# Shaping a minibinder against chorismate mutase

The target is a chorismate mutase from Eubacteriales, an enzyme of aromatic amino acid biosynthesis. The sequence used here may be a single domain of it.

Target sequence: MNLEECRTRIDQIDEKILELYLERMNTVIEVAKYKKEQNLPVLHPKREQEIIVKQRSKAPEELKQYVEALYQTLMETSRAYQNELLK

The starting binder has 71 residues: SELVEEAYEILEILEADPNDEFIIKYATEYLDNFLEEAEEEGVDPDEVRDVERRFRRLLRRARRRLRRARQ

This is the structural model for those sequences.
Amino acid sequence: MNLEECRTRIDQIDEKILELYLERMNTVIEVAKYKKEQNLPVLHPKREQEIIVKQRSKAPEELKQYVEALYQTLMETSRAYQNELLK
Amino acid sequence: SELVEEAYEILEILEADPNDEFIIKYATEYLDNFLEEAEEEGVDPDEVRDVERRFRRLLRRARRRLRRARQ
């Protein structure tokens, strides 16, 4: 596989990542709206920790630190978006 | 209870992980959050004590291993 083919494949993968990320963010907001209506805490640190621990455990050893970092960022951006919408 | 079931799943994953720094970071924060939620939900005290005992044992072992590795 040449460099151009690799770049094309990465572009296709990046489109899927974006689509799933936007879907994830939409779902996070639906959960946040429900919790606000129920007077439940919106932030859920234990759930975030569970996701990070479980997803990291599924990765090959050499990728575990990068999967951990990815999900940390997903949690950070989700919290930021929720905080912006709940002002 | 679902809260206790999730705690045991996390405990099992952490117990198998060779990275003591990872164990210490996530087990410490997780246990604190678990105890707060378990109190709010009125979880069976016997189940709460068992979860807490296992997490504290895990933390004690990981901290001991990490301390020895740095000597």
């Amino acid at each position: 596989m040449n460099l151009e083919e690799c770049r094309t494949r990465i572009d296709q993968i990046d489109e899927k990542i974006l689509e799933l990320y936007l879907e994830r963010m939409n779902t996070v907001i639906e959960v946040a709206k429900y919790k606000k209506e129920q007077n439940l805490p919106v932030l859920h640190p234990k759930r975030e920790q569970e996701i990070i621990v479980k997803q990291r455990s599924k990765a090959p050893e050499e990728l575990k630190q990068y999967v951990e970092a990815l999900y940390q960022t997903l949690m950070e951006t989700s919290r930021a978006y929720q905080n912006e919408l709940l002002k | 209870s679902e809260l206790v079931e999730e705690a045991y799943e996390i405990l099992e994953i952490l117990e198998a992980d060779p990275n003591d720094e990872f164990i210490i970071k996530y087990a410490t924060e997780y246990l604190d959050n678990f105890l707060e939620e378990a109190e709010e939900e009125g979880v069976d005290p016997d189940e709460v004590r068992d979860v807490e005992r296992r997490f504290r044992r895990l933390l004690r072992r990981a901290r001991r291993r990490l301390r020895r590795a740095r000597q």

The site on the target is helical. Its hydrophobic Ile52 and Val53 lie among charged and polar residues, including Lys46, Gln49, Glu50, Lys54, Arg56, Glu61, Glu68 and Gln72. The binder meets this surface with helix 1, helix 2 and the loop between them.

Every structure and binding effect described here comes from computational prediction, not from experiment. Each round mutates the template, meaning the best design so far.

## Helix 1 and the loop

Round 1. With E6T and P18R, the binder's predicted hold on the target tightens. Binder Glu6, in helix 1, sits against target Glu50, and threonine keeps that contact without the negative charge. In the loop, Arg18 reaches target Glu61, where proline had no stable partner. Both mutations plausibly suit these acidic neighbours, although their contributions cannot be separated. Both enter the template.

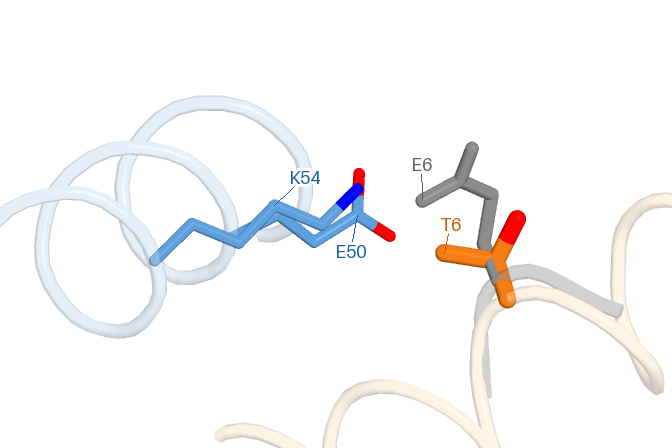
E6T beside target Glu50 and Lys54, with the old side chain gray, the new one orange and target residues blue. These views use one predicted model apiece and draw its polar contacts as dashes; the discussion ignores those that don't recur across predictions.

Round 2. For the D17A and Y26L variant, we'd expect binding to be far weaker than the template's. Alanine removes the loop's salt bridge to target Arg56. In helix 2, leucine still meets target Gln49 and Val53, but loses the contact with target Ile52 and the hydrogen bond to target Gln72. Either mutation could be responsible.

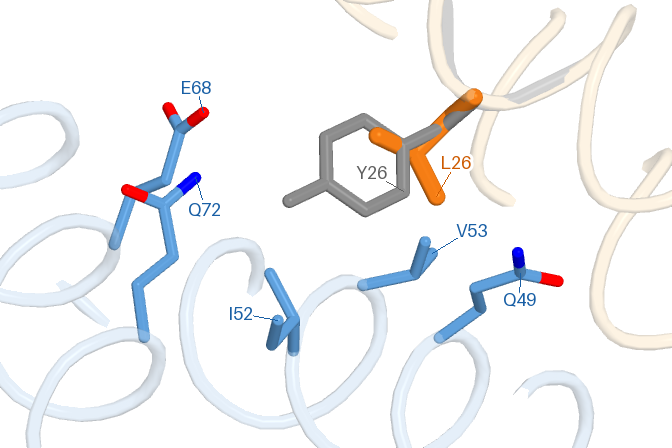
Y26L with target Gln49, Ile52, Val53, Glu68 and Gln72.

Round 3. L14G with F34L pushes predicted binding sharply downward. Binder Leu14 rests against target Val53, a contact glycine cannot make, and glycine also tends to destabilize helices. Binder position 34 only grazes target Lys46 before and after, so L14G is the likelier cause.

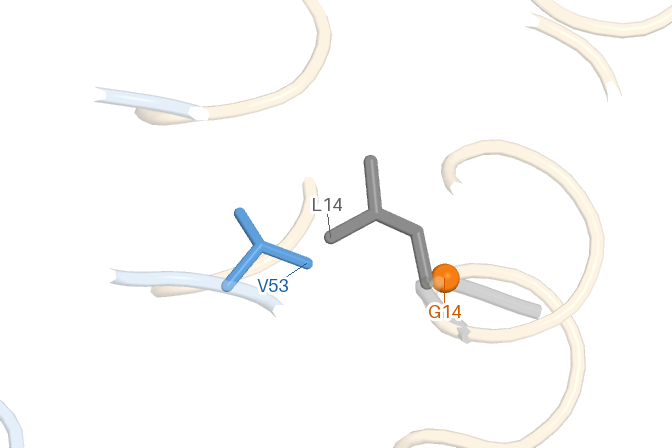
L14G beside target Val53.

## The helical face around target Val53

Round 4. Carrying F22W and E37R, the binder is predicted to bind far less readily. In the template's helix 2, Phe22 lies against target Val53, Arg56 and Glu68, while Glu37 forms a salt bridge with target Lys46. The variant cannot be placed reliably on the target, so crowding by tryptophan and repulsion of arginine remain conjectures.

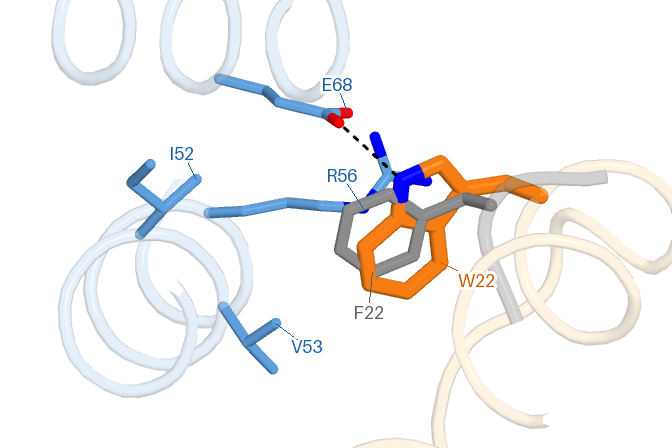
F22W with target Ile52, Val53, Arg56 and Glu68.

Round 5. With F22Y and Y30F, the modelled hold loosens greatly. One ring gains a hydroxyl and the other loses one. Binder Tyr22 no longer contacts target Val53, and Phe30, also in helix 2, cannot hydrogen-bond to target Glu50 as tyrosine did. The salt bridge from binder Glu37 to target Lys46 disappears too.

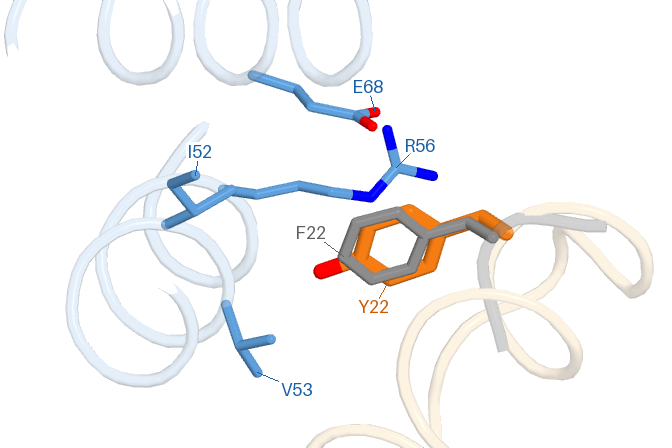
F22Y with target Ile52, Val53, Arg56 and Glu68.

Round 6. For F22V with E37L, we'd expect weaker binding than the template's. Valine keeps contact with target Arg56 but seems too short to reach target Val53 and Glu68. Binder Leu37 lies against target His44 and Lys46, with no charge to pair with the lysine.

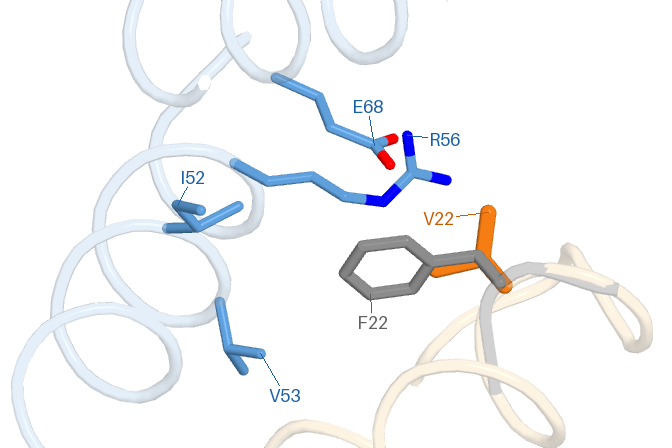
F22V with target Ile52, Val53, Arg56 and Glu68.

Round 7. Basically, K25Q with Y26F leaves predicted binding about where it was. Binder Lys25 only brushes target Gln72, and glutamine finds no lasting partner. Phe26 stays against target Gln49 and Val53 but loses target Ile52 and the hydrogen bond to target Gln72, which suggests that the hydroxyl is dispensable here. The template is unchanged.

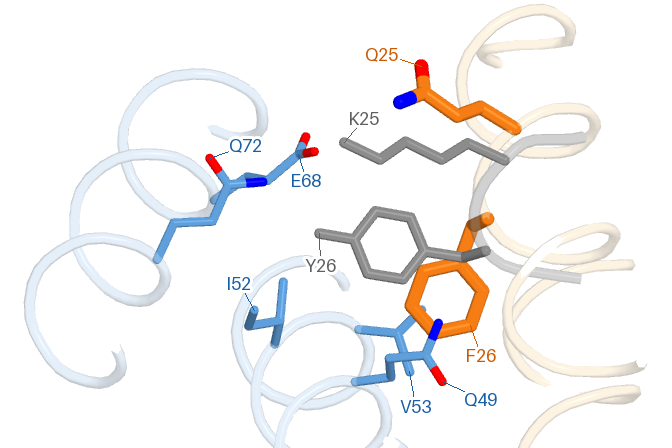
Y26F and K25Q with target Gln49, Ile52, Val53, Glu68 and Gln72.

Round 8. Given F22Q and N33E, the binder is expected to bind much less readily. Polar Gln22 retains only target Arg56 of the ring's former partners. Further along helix 2, Glu33 still touches target Lys46 but loses asparagine's hydrogen bond to target Gln49, perhaps because a carboxylate cannot act as a donor.

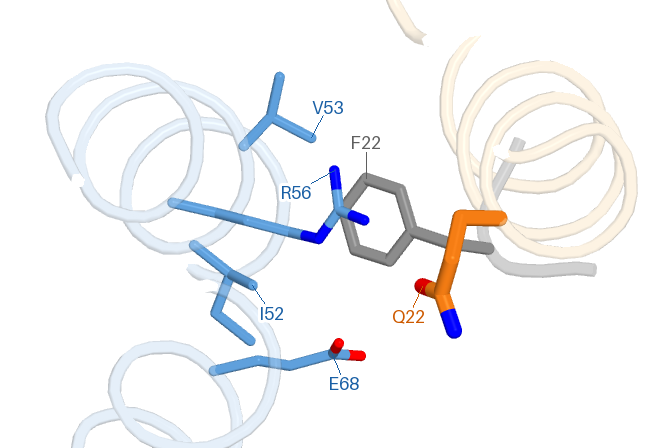
F22Q with target Ile52, Val53, Arg56 and Glu68.

## Around target Lys46

Round 9. With I10L and E37R, the computed grip slackens greatly. In helix 1, Leu10 meets target Glu50, Val53 and Lys54 as isoleucine did, so the contacts reveal no fault there. Binder Arg37 leaves target Lys46 for target His44, consistent with repulsion between positive charges. Binder Tyr30 also loses its hydrogen bond to target Glu50.

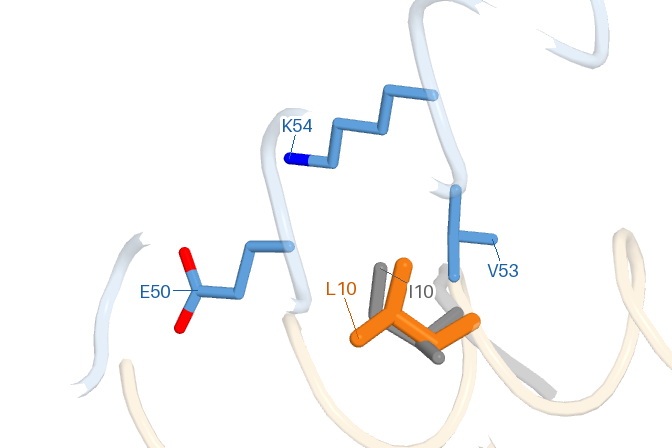
I10L with target Glu50, Val53 and Lys54.

Round 10. For the L3E and E29M variant, we'd expect stronger binding than the template's. In helix 1, Glu3 gives up leucine's contact with target Lys46. In helix 2, Met29 only skims target Gln49, as glutamate did. Binder Glu9 now nestles against its salt-bridge partner, target Lys54, but the contacts do not clearly explain the gain. Both mutations join the template.

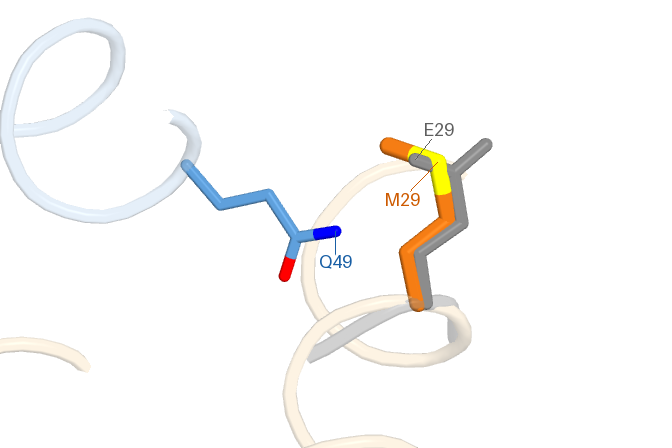
E29M beside target Gln49.

## The aromatic side of helix 2

Round 11. F22L with Y26F drives predicted binding steeply downward. Binder Leu22 loses target Val53 and Glu68, while Phe26 again loses target Ile52 and Gln72. Since Y26F is tolerated in round 7, albeit on an earlier template, suspicion falls on F22L. Hydrophobicity alone seems insufficient at this position.

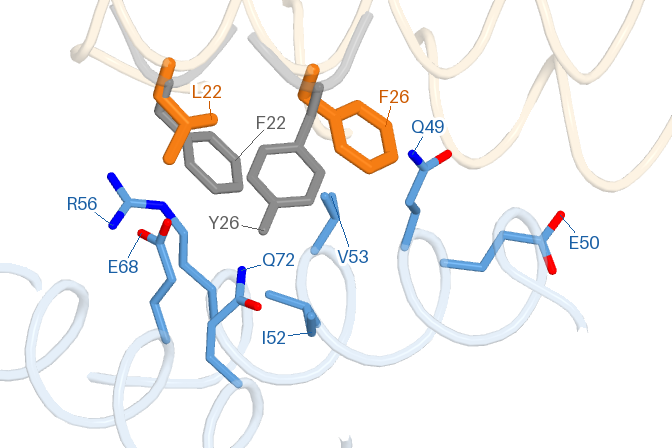
Y26F and F22L with target residues including Ile52, Val53, Arg56, Glu68 and Gln72.

Round 12. Bearing L14W and F22Y, the binder is predicted to engage the target far less readily. Binder Trp14 still touches target Val53, and Tyr22 this time keeps target Val53 and Glu68 but loses target Arg56. Binder Tyr26 parts from target Ile52, Val53 and Gln72, suggesting that the added bulk disturbs neighbouring packing.

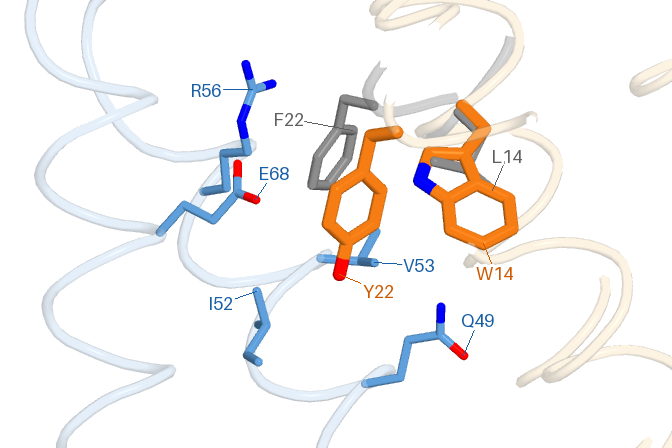
F22Y and L14W with target Gln49, Ile52, Val53, Arg56 and Glu68.

Round 13. With R18D and Y26L, the predicted hold becomes much looser. Binder Arg18 is only lightly in touch with target Glu61 in this template, and aspartate puts a like charge beside that glutamate. Leu26 loses target Ile52 and Gln72, as in round 2. Phenylalanine loses them too, so any extra cost of leucine may reflect the missing flat ring.

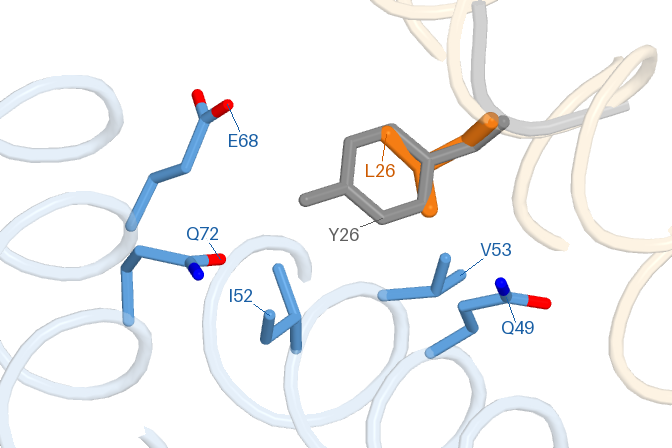
Y26L with target Gln49, Ile52, Val53, Glu68 and Gln72.

Round 14. For Y26A with E37Y, expected binding is weaker than the template's. Binder Ala26 scarcely reaches target Val53, and Phe22 loses that contact. Tyr37 lies against target His44 and Lys46 without a salt bridge. The drop is smaller than in either Y26L variant, but the partner mutations differ, so alanine need not be better than leucine.

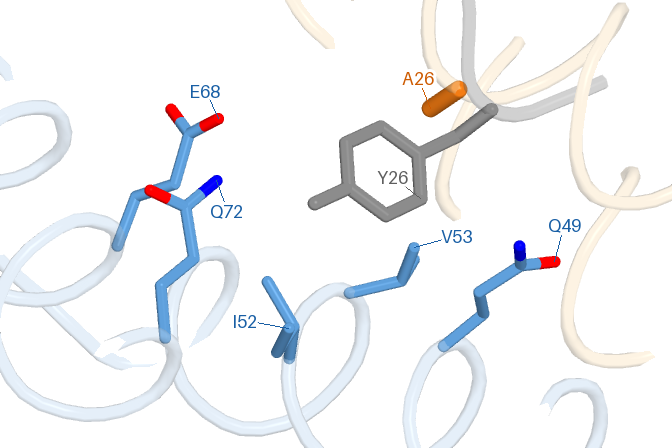
Y26A with target Gln49, Ile52, Val53, Glu68 and Gln72.

## The polar contacts of helix 2

Round 15. Y30T with N33W sends computed binding far downward. The template's Tyr30 hydrogen-bonds to target Lys46 and Glu50, with a backbone hydrogen bond to target Gln49, whereas the short threonine makes no lasting contact. Binder Trp33 spreads over target Pro45, Lys46 and Gln49 but lacks asparagine's hydrogen bond. Its broader surface apparently does not compensate.

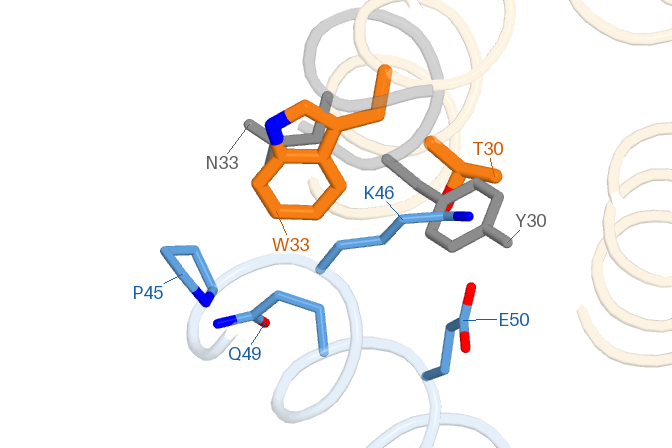
N33W and Y30T with target Pro45, Lys46, Gln49 and Glu50.

Round 16. Carrying N33L and E37S, the binder is predicted to bind less readily. Both new side chains touch target Lys46, and leucine adds target Pro45. However, the hydrogen bond to target Gln49 and the salt bridge to target Lys46 are gone, suggesting that this region rewards polar pairing over simple contact.

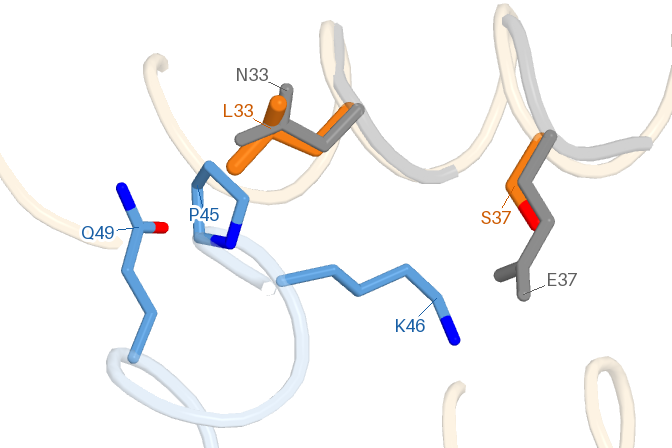
N33L and E37S with target Pro45, Lys46 and Gln49.

Round 17. With D17E and Y30F, the modelled hold loosens sharply. The longer Glu17 preserves the loop's salt bridge to target Arg56 but brings its charge near target Glu61. Binder Phe30 keeps only a contact with target Lys46 and none of tyrosine's hydrogen bonds. Together with round 5, this points to the hydroxyl, although neither round isolates it.

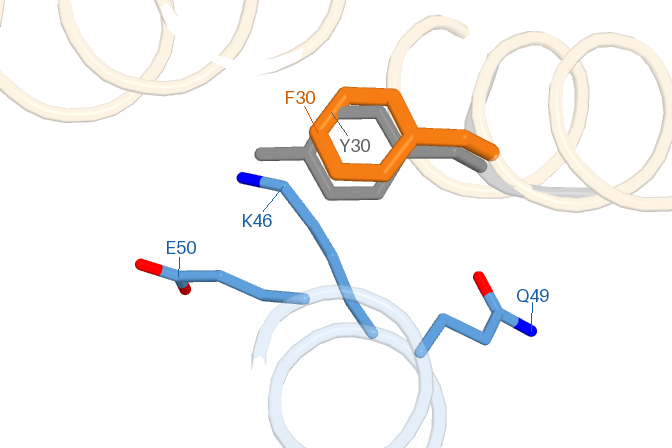
Y30F with target Lys46, Gln49 and Glu50.

## The whole interface

The best design is the template from round 10. It carries L3E, E6T, P18R and E29M, and is predicted to bind far better than the starting design, with a confidently modelled interface.

Final sequence: SEEVETAYEILEILEADRNDEFIIKYATMYLDNFLEEAEEEGVDPDEVRDVERRFRRLLRRARRRLRRARQ

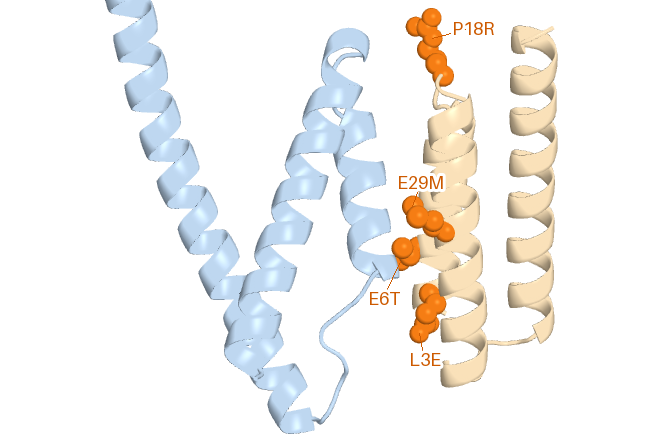
The final complex, with the target pale blue, the binder pale orange and side chains that differ from the start shown as orange spheres.

The predictions favor a hydrophobic cluster around target Val53, supplied by binder Ile10, Ile13, Leu14, Phe22 and Tyr26. Because mutations come in pairs, individual preferences are inferences. Binder position 22 appears to need phenylalanine, since every variant replacing it fares worse. Position 26 seems to need an aromatic ring, with or without a hydroxyl, while position 30 favors tyrosine.

Around this cluster, the predictions favor matched polar partners: binder Asp17 with target Arg56, binder Asn33 with target Gln49, and binder Glu37 with target Lys46. Binder Glu9 also pairs with target Lys54, though it is never varied. At the edges, they favor neutral Thr6 together with positive Arg18, and, for unclear reasons, Glu3 together with Met29. They disfavor negative charge near target Glu61, positive charge facing target Lys46, and either hollowing out or overfilling the hydrophobic cluster.